# Fitting a nanobody to a PhoU domain protein

How can a binder cover greasy side chains when charged ones lie right beside them? That is the problem on this PhoU domain-containing protein from a Thermoprotei archaeon, where leucines and valines mingle with lysines and acidic residues across helices and loops. Burying hydrocarbon is favourable, but burying a charge without a partner is costly.

Target sequence: MELLKDIDVKSWAICFSALMKKSSELTQKLSERVENPVFKVILRVVSLEHSRIAELIKLIFEVEDVSEDAYYSSRCKKLLGEAIIDRIKQACAAAASIMASARSREDVDRLIAVLKEAHDLTKGMVLTLSKVADWPLSRLLTYVASILEQNALLVRDLLEKAFEVV

Starting nanobody: EVQLVESGGGLVQAGGSLGLSCSASGLTFYLYTMGWYRQAPGKQREFVARINFIRGTDYADTVKGRFTISRDNAKNTVYLQMNSLKPEDTAVYYCSSRYSEDEEYWGQGTLVTVSS

Modelled complex:
């Protein structure tokens, strides 16, 4: 079995930080269009936290600013996983559609499910690397994953009560 | 400033063992692939071993099974344990560090002499 002797961790960090930066930009833009005040606050919190994560990854891996669109390049799709990126994009598109028209508890339950999928896939990218990385990188990446988990828990809690506001 | 300082070289009889170490400063050690290369007189520098940030290792065929590379990220140090040494292992051993294709650093080397 060949070991991971040629892993390009710097390129992974560039790609993942670009994904988080793109997510931050998209959620900020969506927050400007949604009318539901709970949805608006959720999107703005997610936007700020994803920007924070992008900056933490750049710091941890000593990478410079990157284009938010770089995550969809053929190189980044290979490093992050094309199917995973596509599932995240599909889940985010579904979330945006639901937020635009949510009227029922069923709509909110669907929103919770699609947001959970996007968060779990994103967290999984970080956790996969953290499980193979040595100290201290493993511990730093576990911290980043904990931020994603805390954000997901907050979003779910807020959404479970948002039906009464919609 | 990046510095790589090798130690542990010396004279050893064939069949013996020797441990090399390389202390790194001025870099974020846990991100780097650390390696050992060697150069015998009149020969080109050749790859010996490397270890990446997840402790994944690779060895030249000529040393596989006899040499072991390891790292201690808390001490910013990479090691090369050399067992079953042969006269053909006589060389100056260089420590290397690489984060990307354009970021590669080298130590000054330590001499290992294996006598018959």
């Amino acid at each position: 079995m060949e070991l991971l002797k040629d892993i390009d961790v710097k390129s992974w960090a560039i790609c993942f930080s670009a994904l988080m930066k793109k997510s931050s930009e998209l959620t900020q833009k969506l927050s400007e269009r949604v009318e539901n005040p709970v949805f608006k606050v959720i999107l703005r919190v997610v936007s700020l936290e994803h920007s924070r994560i992008a900056e933490l990854i750049k710091l941890i891996f000593e990478v410079e600013d990157v284009s938010e669109d770089a995550y969809y390049s053929s190189r980044c799709k290979k490093l992050l996983g094309e199917a995973i990126i596509d599932r995240i994009k599909q889940a985010c598109a579904a979330a945006a559609s639901i937020m635009a028209s949510a009227r029922s508890r069923e709509d909110v339950d669907r929103l919770i499910a699609v947001l959970k999928e996007a968060h779990d896939l994103t967290k999984g990218m970080v956790l996969t690397l953290s499980k193979v990385a040595d100290w201290p990188l493993s511990r730093l990446l576990t911290y980043v994953a904990s931020i994603l988990e805390q954000n997901a828990l907050l979003v779910r809690d807020l959404l479970e009560k948002a039906f009464e506001v919609v | 400033e990046v510095q790589l300082v090798e130690s542990g070289g010396g004279l050893v009889q064939a069949g013996g063992s020797l441990g090399l170490s390389c202390s790194a400063s001025g870099l974020t050690f846990y991100l780097y692939t650390m390696g050992w290369y060697r150069q015998a007189p009149g020969k080109q520098r050749e790859f010996v071993a490397r270890i990446n940030f997840i402790r994944g290792t690779d060895y030249a065929d000529t040393v596989k099974g006899r040499f072991t590379i390891s790292r201690d990220n808390a001490k910013n140090t990479v090691y090369l344990q050399m067992n079953s040494l042969k006269p053909e292992d006589t060389a100056v051993y260089y420590c290397s560090s690489r984060y990307s294709e354009d970021e590669e650093y080298w130590g000054q080397g330590t001499l290992v002499t294996v006598s018959s």

The structures and binding effects here may be plausible, but all are computed and none is measured. Numbering is sequential along each chain, with no antibody scheme. Substitutions are always in the binder, and the residues they touch belong to the target. Each mutant is compared with the parent sequence, the best design so far.

## Near the target's Lys5 and Lys10

The starting design has no reliable pose, so Gly56 in CDR2 has no known contacts. Does serine in place of Gly56 make the binder stick better?

Prediction: Yes, binding improves, and the serine is kept. It only grazes Lys5, so it may act by restricting a flexible loop.

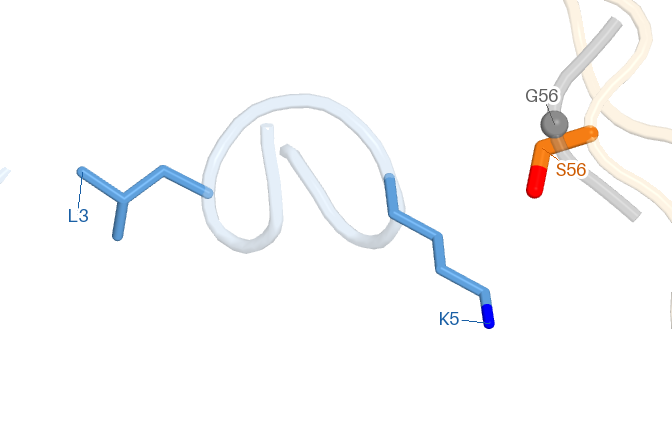
Serine in place of Gly56 near the target's Leu3 and Lys5, with the old side chain gray, the new one orange and target residues blue. Each close-up shows one of several predicted models, with close polar atoms joined by dashes; the text goes by what most predictions agree on, which may be fewer bonds.

Tyr99 in CDR3 rests on Lys10 and Phe61 and hydrogen-bonds to the Phe61 backbone. Is binding lost with tryptophan in place of Tyr99?

Prediction: Yes, it declines sharply, and no dependable pose remains. The larger ring probably cannot reproduce tyrosine's fit and hydrogen bond.

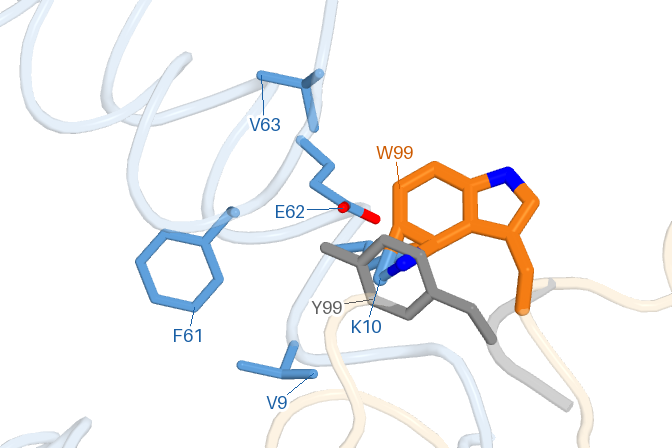
Tryptophan in place of Tyr99, with the target's Lys10 and Phe61.

Ser100 in CDR3 brushes Lys10. Does aspartate in place of Ser100 favour or disfavour binding?

Prediction: It does neither, so serine stays. Aspartate packs against Lys10 and forms a salt bridge, but shedding water from both charges may cancel the gain.

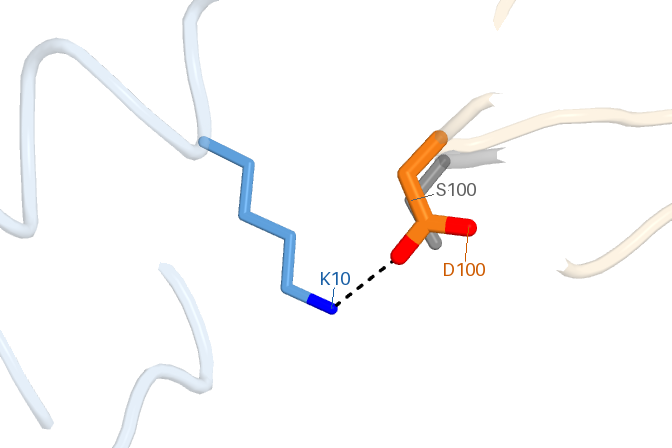
Aspartate in place of Ser100, with the target's Lys10.

## The Val132 region and the surrounding contacts

Tyr30 in CDR1 lies on Pro136 and Leu137 and hydrogen-bonds to the Ile60 backbone, while Ile54 in CDR2 touches Val132. Do asparagine in place of Tyr30 and valine in place of Ile54 strengthen binding?

Prediction: No, binding is much worse and the pose becomes uncertain. Losing the ring's reach is a plausible cause, though the substitutions cannot be judged separately.

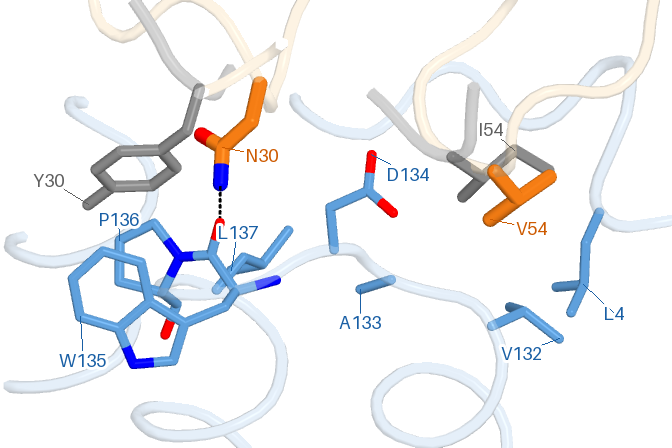
Asparagine in place of Tyr30 and valine in place of Ile54, with the target's Val132, Pro136 and Leu137.

Glu103 in CDR3 forms a salt bridge with Lys10. Is binding lost with tyrosine in place of Glu103?

Prediction: No, it is preserved, and the parent sequence stands. Tyrosine makes no lasting contact, but the binder's Asp102 takes over Lys10, which may compensate. The binder's Ser100 also hydrogen-bonds to the target's Asp8, while the binder's Glu101 comes near that like charge.

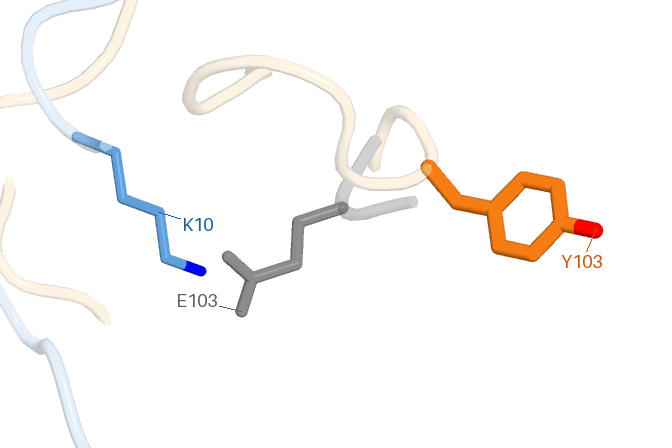
Tyrosine in place of Glu103, with the target's Lys10.

Ile54 still sits against Val132. Does leucine in place of Ile54 help or hinder binding?

Prediction: It hinders binding, leaving no trustworthy pose. The two residues are isomers, so leucine's different branching may be awkward here.

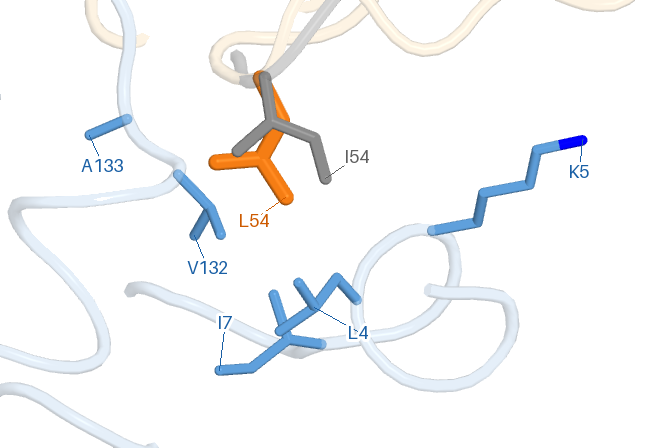
Leucine in place of Ile54, with the target's Leu4 and Val132.

Arg55 in CDR2 packs against Asp134 and forms a salt bridge with it. Does lysine in place of Arg55 tighten binding?

Prediction: No, binding stays roughly where it is, and arginine remains. Lysine makes the same contacts, suggesting that either long, positive side chain serves.

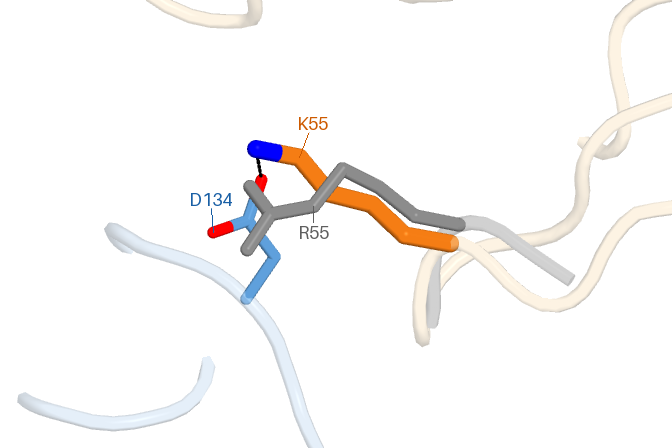
Lysine in place of Arg55, with the target's Asp134.

Tyr99 offers a ring to Lys10 and Phe61 and a hydroxyl to the Phe61 backbone. Is binding lost with phenylalanine in place of Tyr99?

Prediction: Yes, it falls steeply, and the pose is no longer reliable. Only the hydroxyl is missing, so a ring here seems to need that hydrogen bond.

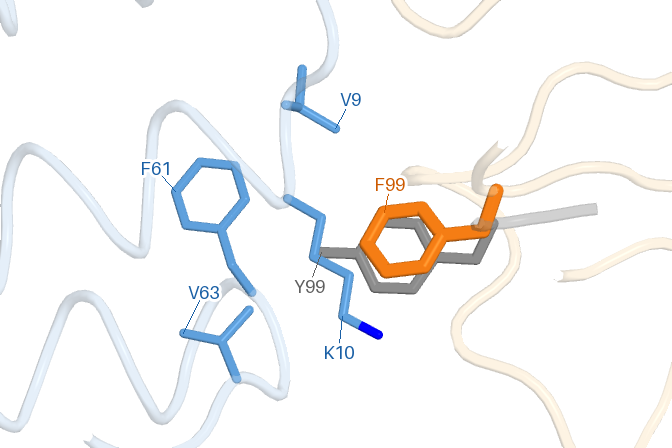
Phenylalanine in place of Tyr99, with the target's Lys10 and Phe61.

Leu31 in CDR1 leans on Phe61 and Glu62, and Ile54 on Val132. Do isoleucine in place of Leu31 and leucine in place of Ile54 favour or disfavour binding?

Prediction: They strongly disfavour it, and no clear pose emerges. The drop exceeds that with Leu54 alone, hinting that branching close to the backbone fits poorly at position 31.

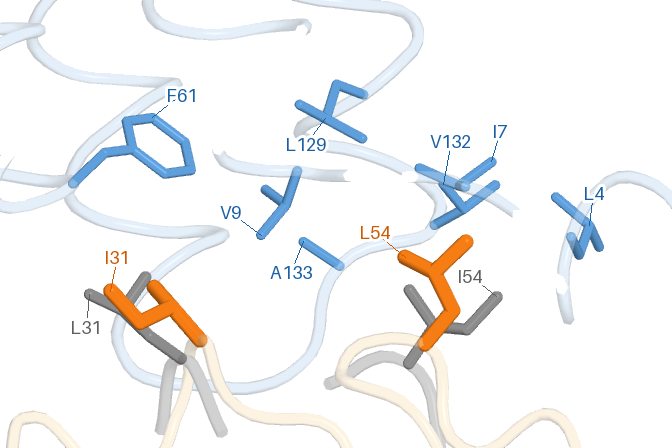
Isoleucine in place of Leu31 and leucine in place of Ile54, with the target's Phe61 and Val132.

## Around the target's Glu62 and Asp8

Thr28 in CDR1 touches and hydrogen-bonds to Glu62, while Tyr99 holds Lys10 and Phe61. Do alanine in place of Thr28 and glycine in place of Tyr99 make the binder stick better?

Prediction: Yes, binding improves, and this mutant becomes the parent sequence. Both new residues make only glancing contact. The binder's Leu31 now packs on Lys10 and Leu137, and its Tyr32 hydrogen-bonds to Lys10, although hydrogen bonds to the Ile60 and Trp135 backbones disappear. Removing the ring may allow a resettling that a mismatched ring prevents, but neither substitution can be credited alone.

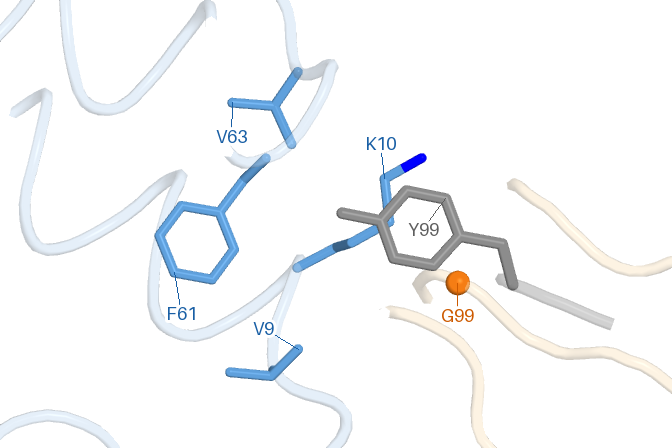
Glycine in place of Tyr99, with the target's Lys10 and Phe61.

Ala28 scarcely reaches Glu62. Is binding lost with arginine in place of Ala28?

Prediction: No, it is gained, and arginine is carried forward. It packs on Glu62, forms a salt bridge with it and hydrogen-bonds to the Leu59 and Ile60 backbones. Its guanidinium group probably suits an acid beside the free carbonyls of a helix end.

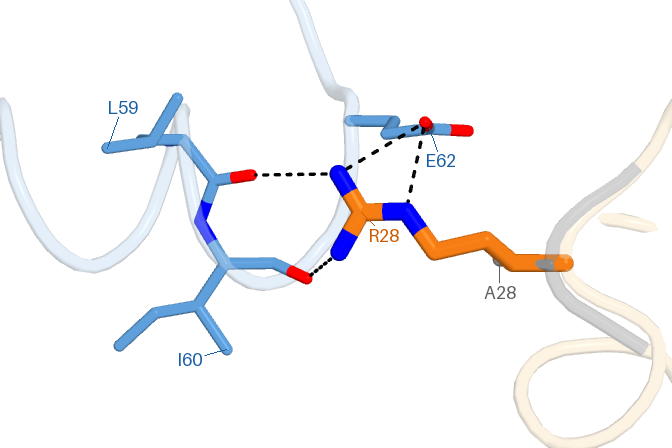
Arginine in place of Ala28, with the target's Leu59, Ile60 and Glu62.

In CDR3, Arg98 packs against Asp8 in a salt bridge, and Ser100 skims Asp8, Ser11 and Ile14. Do glutamine in place of Arg98 and lysine in place of Ser100 help or hinder binding?

Prediction: They hinder it greatly. Glutamine makes no steady contact, the binder's Thr33 loses its hydrogen bond to Asp8, and lysine lies against Lys10 and Ile14. Depriving Asp8 of partners and crowding two positive charges could both contribute.

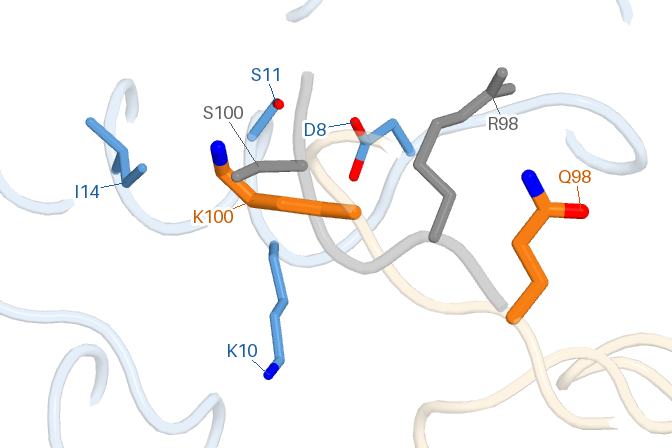
Glutamine in place of Arg98 and lysine in place of Ser100, with the target's Asp8, Lys10 and Ile14.

## CDR2 and its neighbouring loops

Tyr30 covers Pro136 and Leu137, and Phe53 in CDR2 nestles among Ile7, Val9 and Leu129. Do valine in place of Tyr30 and glycine in place of Phe53 strengthen binding?

Prediction: No, binding worsens. Both replacements merely brush Val9. The binder's Ile54 reaches Leu129 and Ala133, but apparently cannot make up for two missing rings.

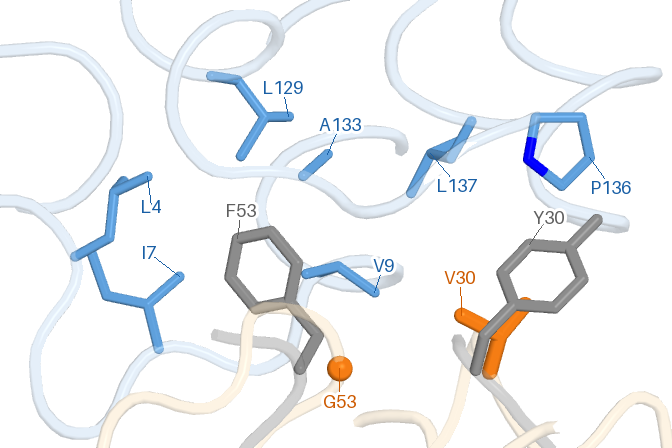
Valine in place of Tyr30 and glycine in place of Phe53, with the target's Val9, Leu129 and Leu137.

Ile54 now contacts both Leu4 and Val132. Is binding lost with alanine in place of Ile54?

Prediction: No, it is gained, and alanine joins the parent sequence. It still touches Val132, as the binder's Phe53 now does too, though two hydrogen bonds to the Lys5 backbone are lost. A small side chain may let the neighbouring ring settle in.

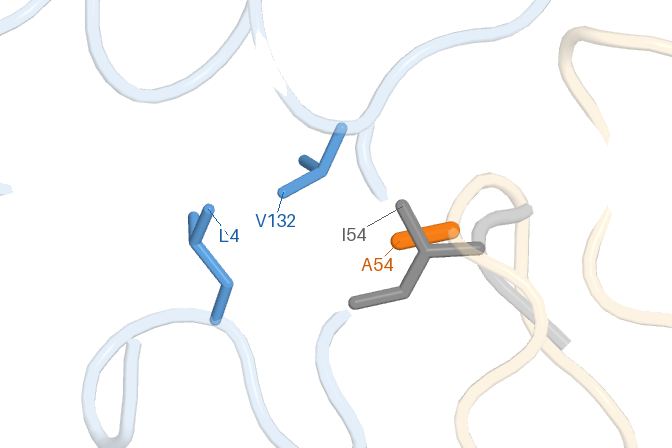
Alanine in place of Ile54, with the target's Leu4 and Val132.

Asn52 in CDR2 hydrogen-bonds to the backbones of Leu4 and Ile7. Does leucine in place of Asn52 favour or disfavour binding?

Prediction: It heavily disfavours binding. Leucine packs along Lys5, Asp6 and Ile7, but probably leaves backbone groups covered and without partners.

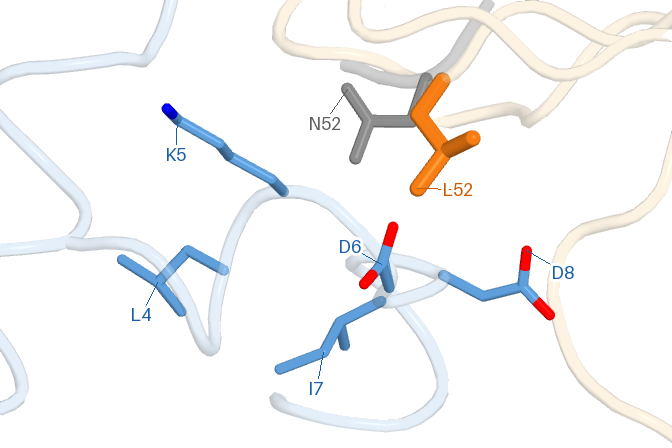
Leucine in place of Asn52, with the target's Leu4 through Asp8.

Gly99 lightly touches Asp8, Lys10 and Ser11, while Glu103 pairs with Lys10. Do tyrosine in place of Gly99 and proline in place of Glu103 make the binder stick better?

Prediction: Yes, binding improves, and both are kept. Tyrosine regains its packing on Lys10 and Phe61 and its backbone hydrogen bond. The binder's Leu31 moves from Lys10 and Leu137 to Glu62, and its Tyr30 again bonds to the Ile60 backbone. Proline makes no stable contact but may stiffen CDR3; the two contributions cannot be separated.

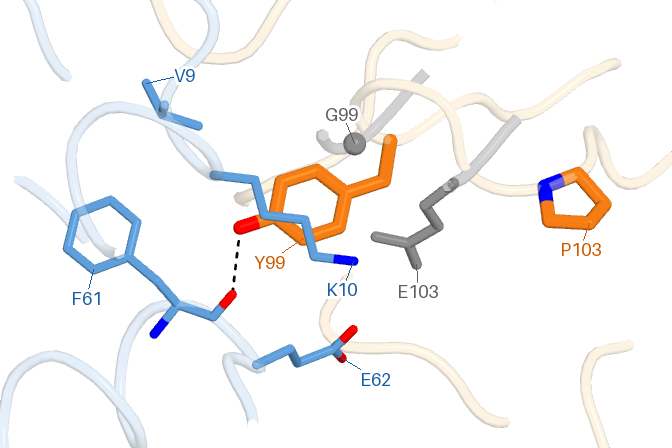
Tyrosine in place of Gly99 and proline in place of Glu103, with the target's Lys10, Phe61 and Glu62.

Phe53 contacts Lys5, Ile7, Val9, Leu129, Val132 and Ala133 and shares a backbone hydrogen bond with Asp134, while Ser56 hydrogen-bonds to Asp6. Is binding lost with isoleucine in place of Phe53 and tryptophan in place of Ser56?

Prediction: Yes, it declines sharply. Isoleucine keeps the backbone bond but packs only on Val9, and tryptophan lies on Lys5 without bonding to Asp6. An underfilled hydrophobic patch and a lost polar contact may share the blame.

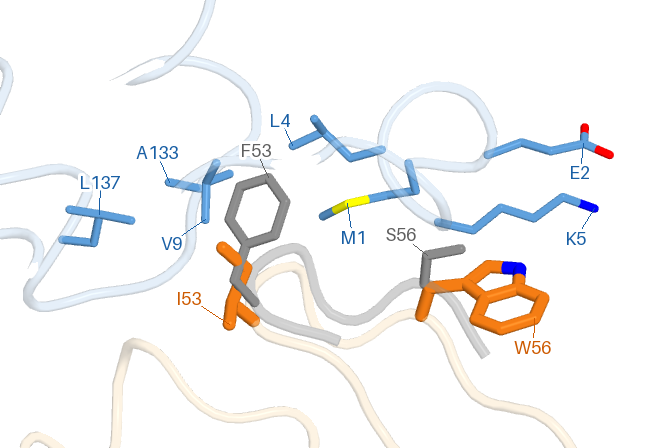
Isoleucine in place of Phe53 and tryptophan in place of Ser56, with the target's Lys5, Val9 and Ala133.

## The whole interface

The best design carries Arg28, Ala54, Ser56 and Pro103, with Tyr99 restored. It is predicted to bind far better than the start, with a confidently modelled interface.

Final sequence: EVQLVESGGGLVQAGGSLGLSCSASGLRFYLYTMGWYRQAPGKQREFVARINFARSTDYADTVKGRFTISRDNAKNTVYLQMNSLKPEDTAVYYCSSRYSEDPEYWGQGTLVTVSS

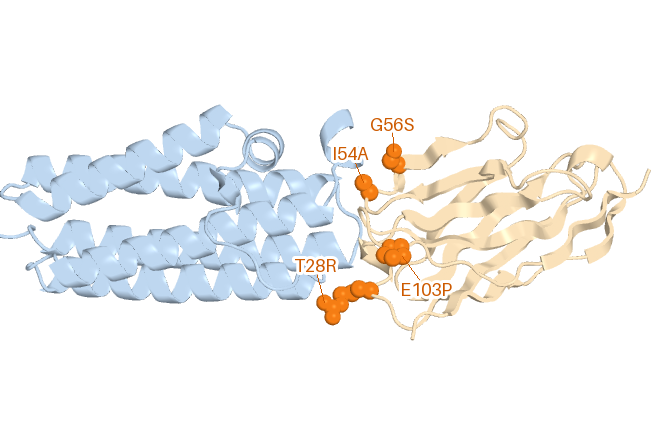
The final complex, with the target pale blue, the binder pale orange and side chains that differ from the start as orange spheres.

The predictions favour a binder with Phe53 on the target's Ile7, Val9, Leu129 and Val132, and a small residue beside it at 54. They favour Tyr30 over Pro136 and Leu137, Leu31 against Phe61, and Tyr99 with its hydroxyl on the Phe61 backbone. Among polar contacts, they favour Arg28 at Glu62, arginine or lysine at 55 facing Asp134, Asn52 along the target's N-terminal backbone and Ser56 near Asp6. An acid in CDR3 can pair with Lys10, but adding another brings no expected gain.

The predictions argue against phenylalanine or tryptophan at 99 and against leucine at 52 or 54. On the weaker evidence of paired substitutions, they also discourage shrinking the rings at 30 and 53, or giving up Arg98 while placing a positive charge beside the target's Lys10.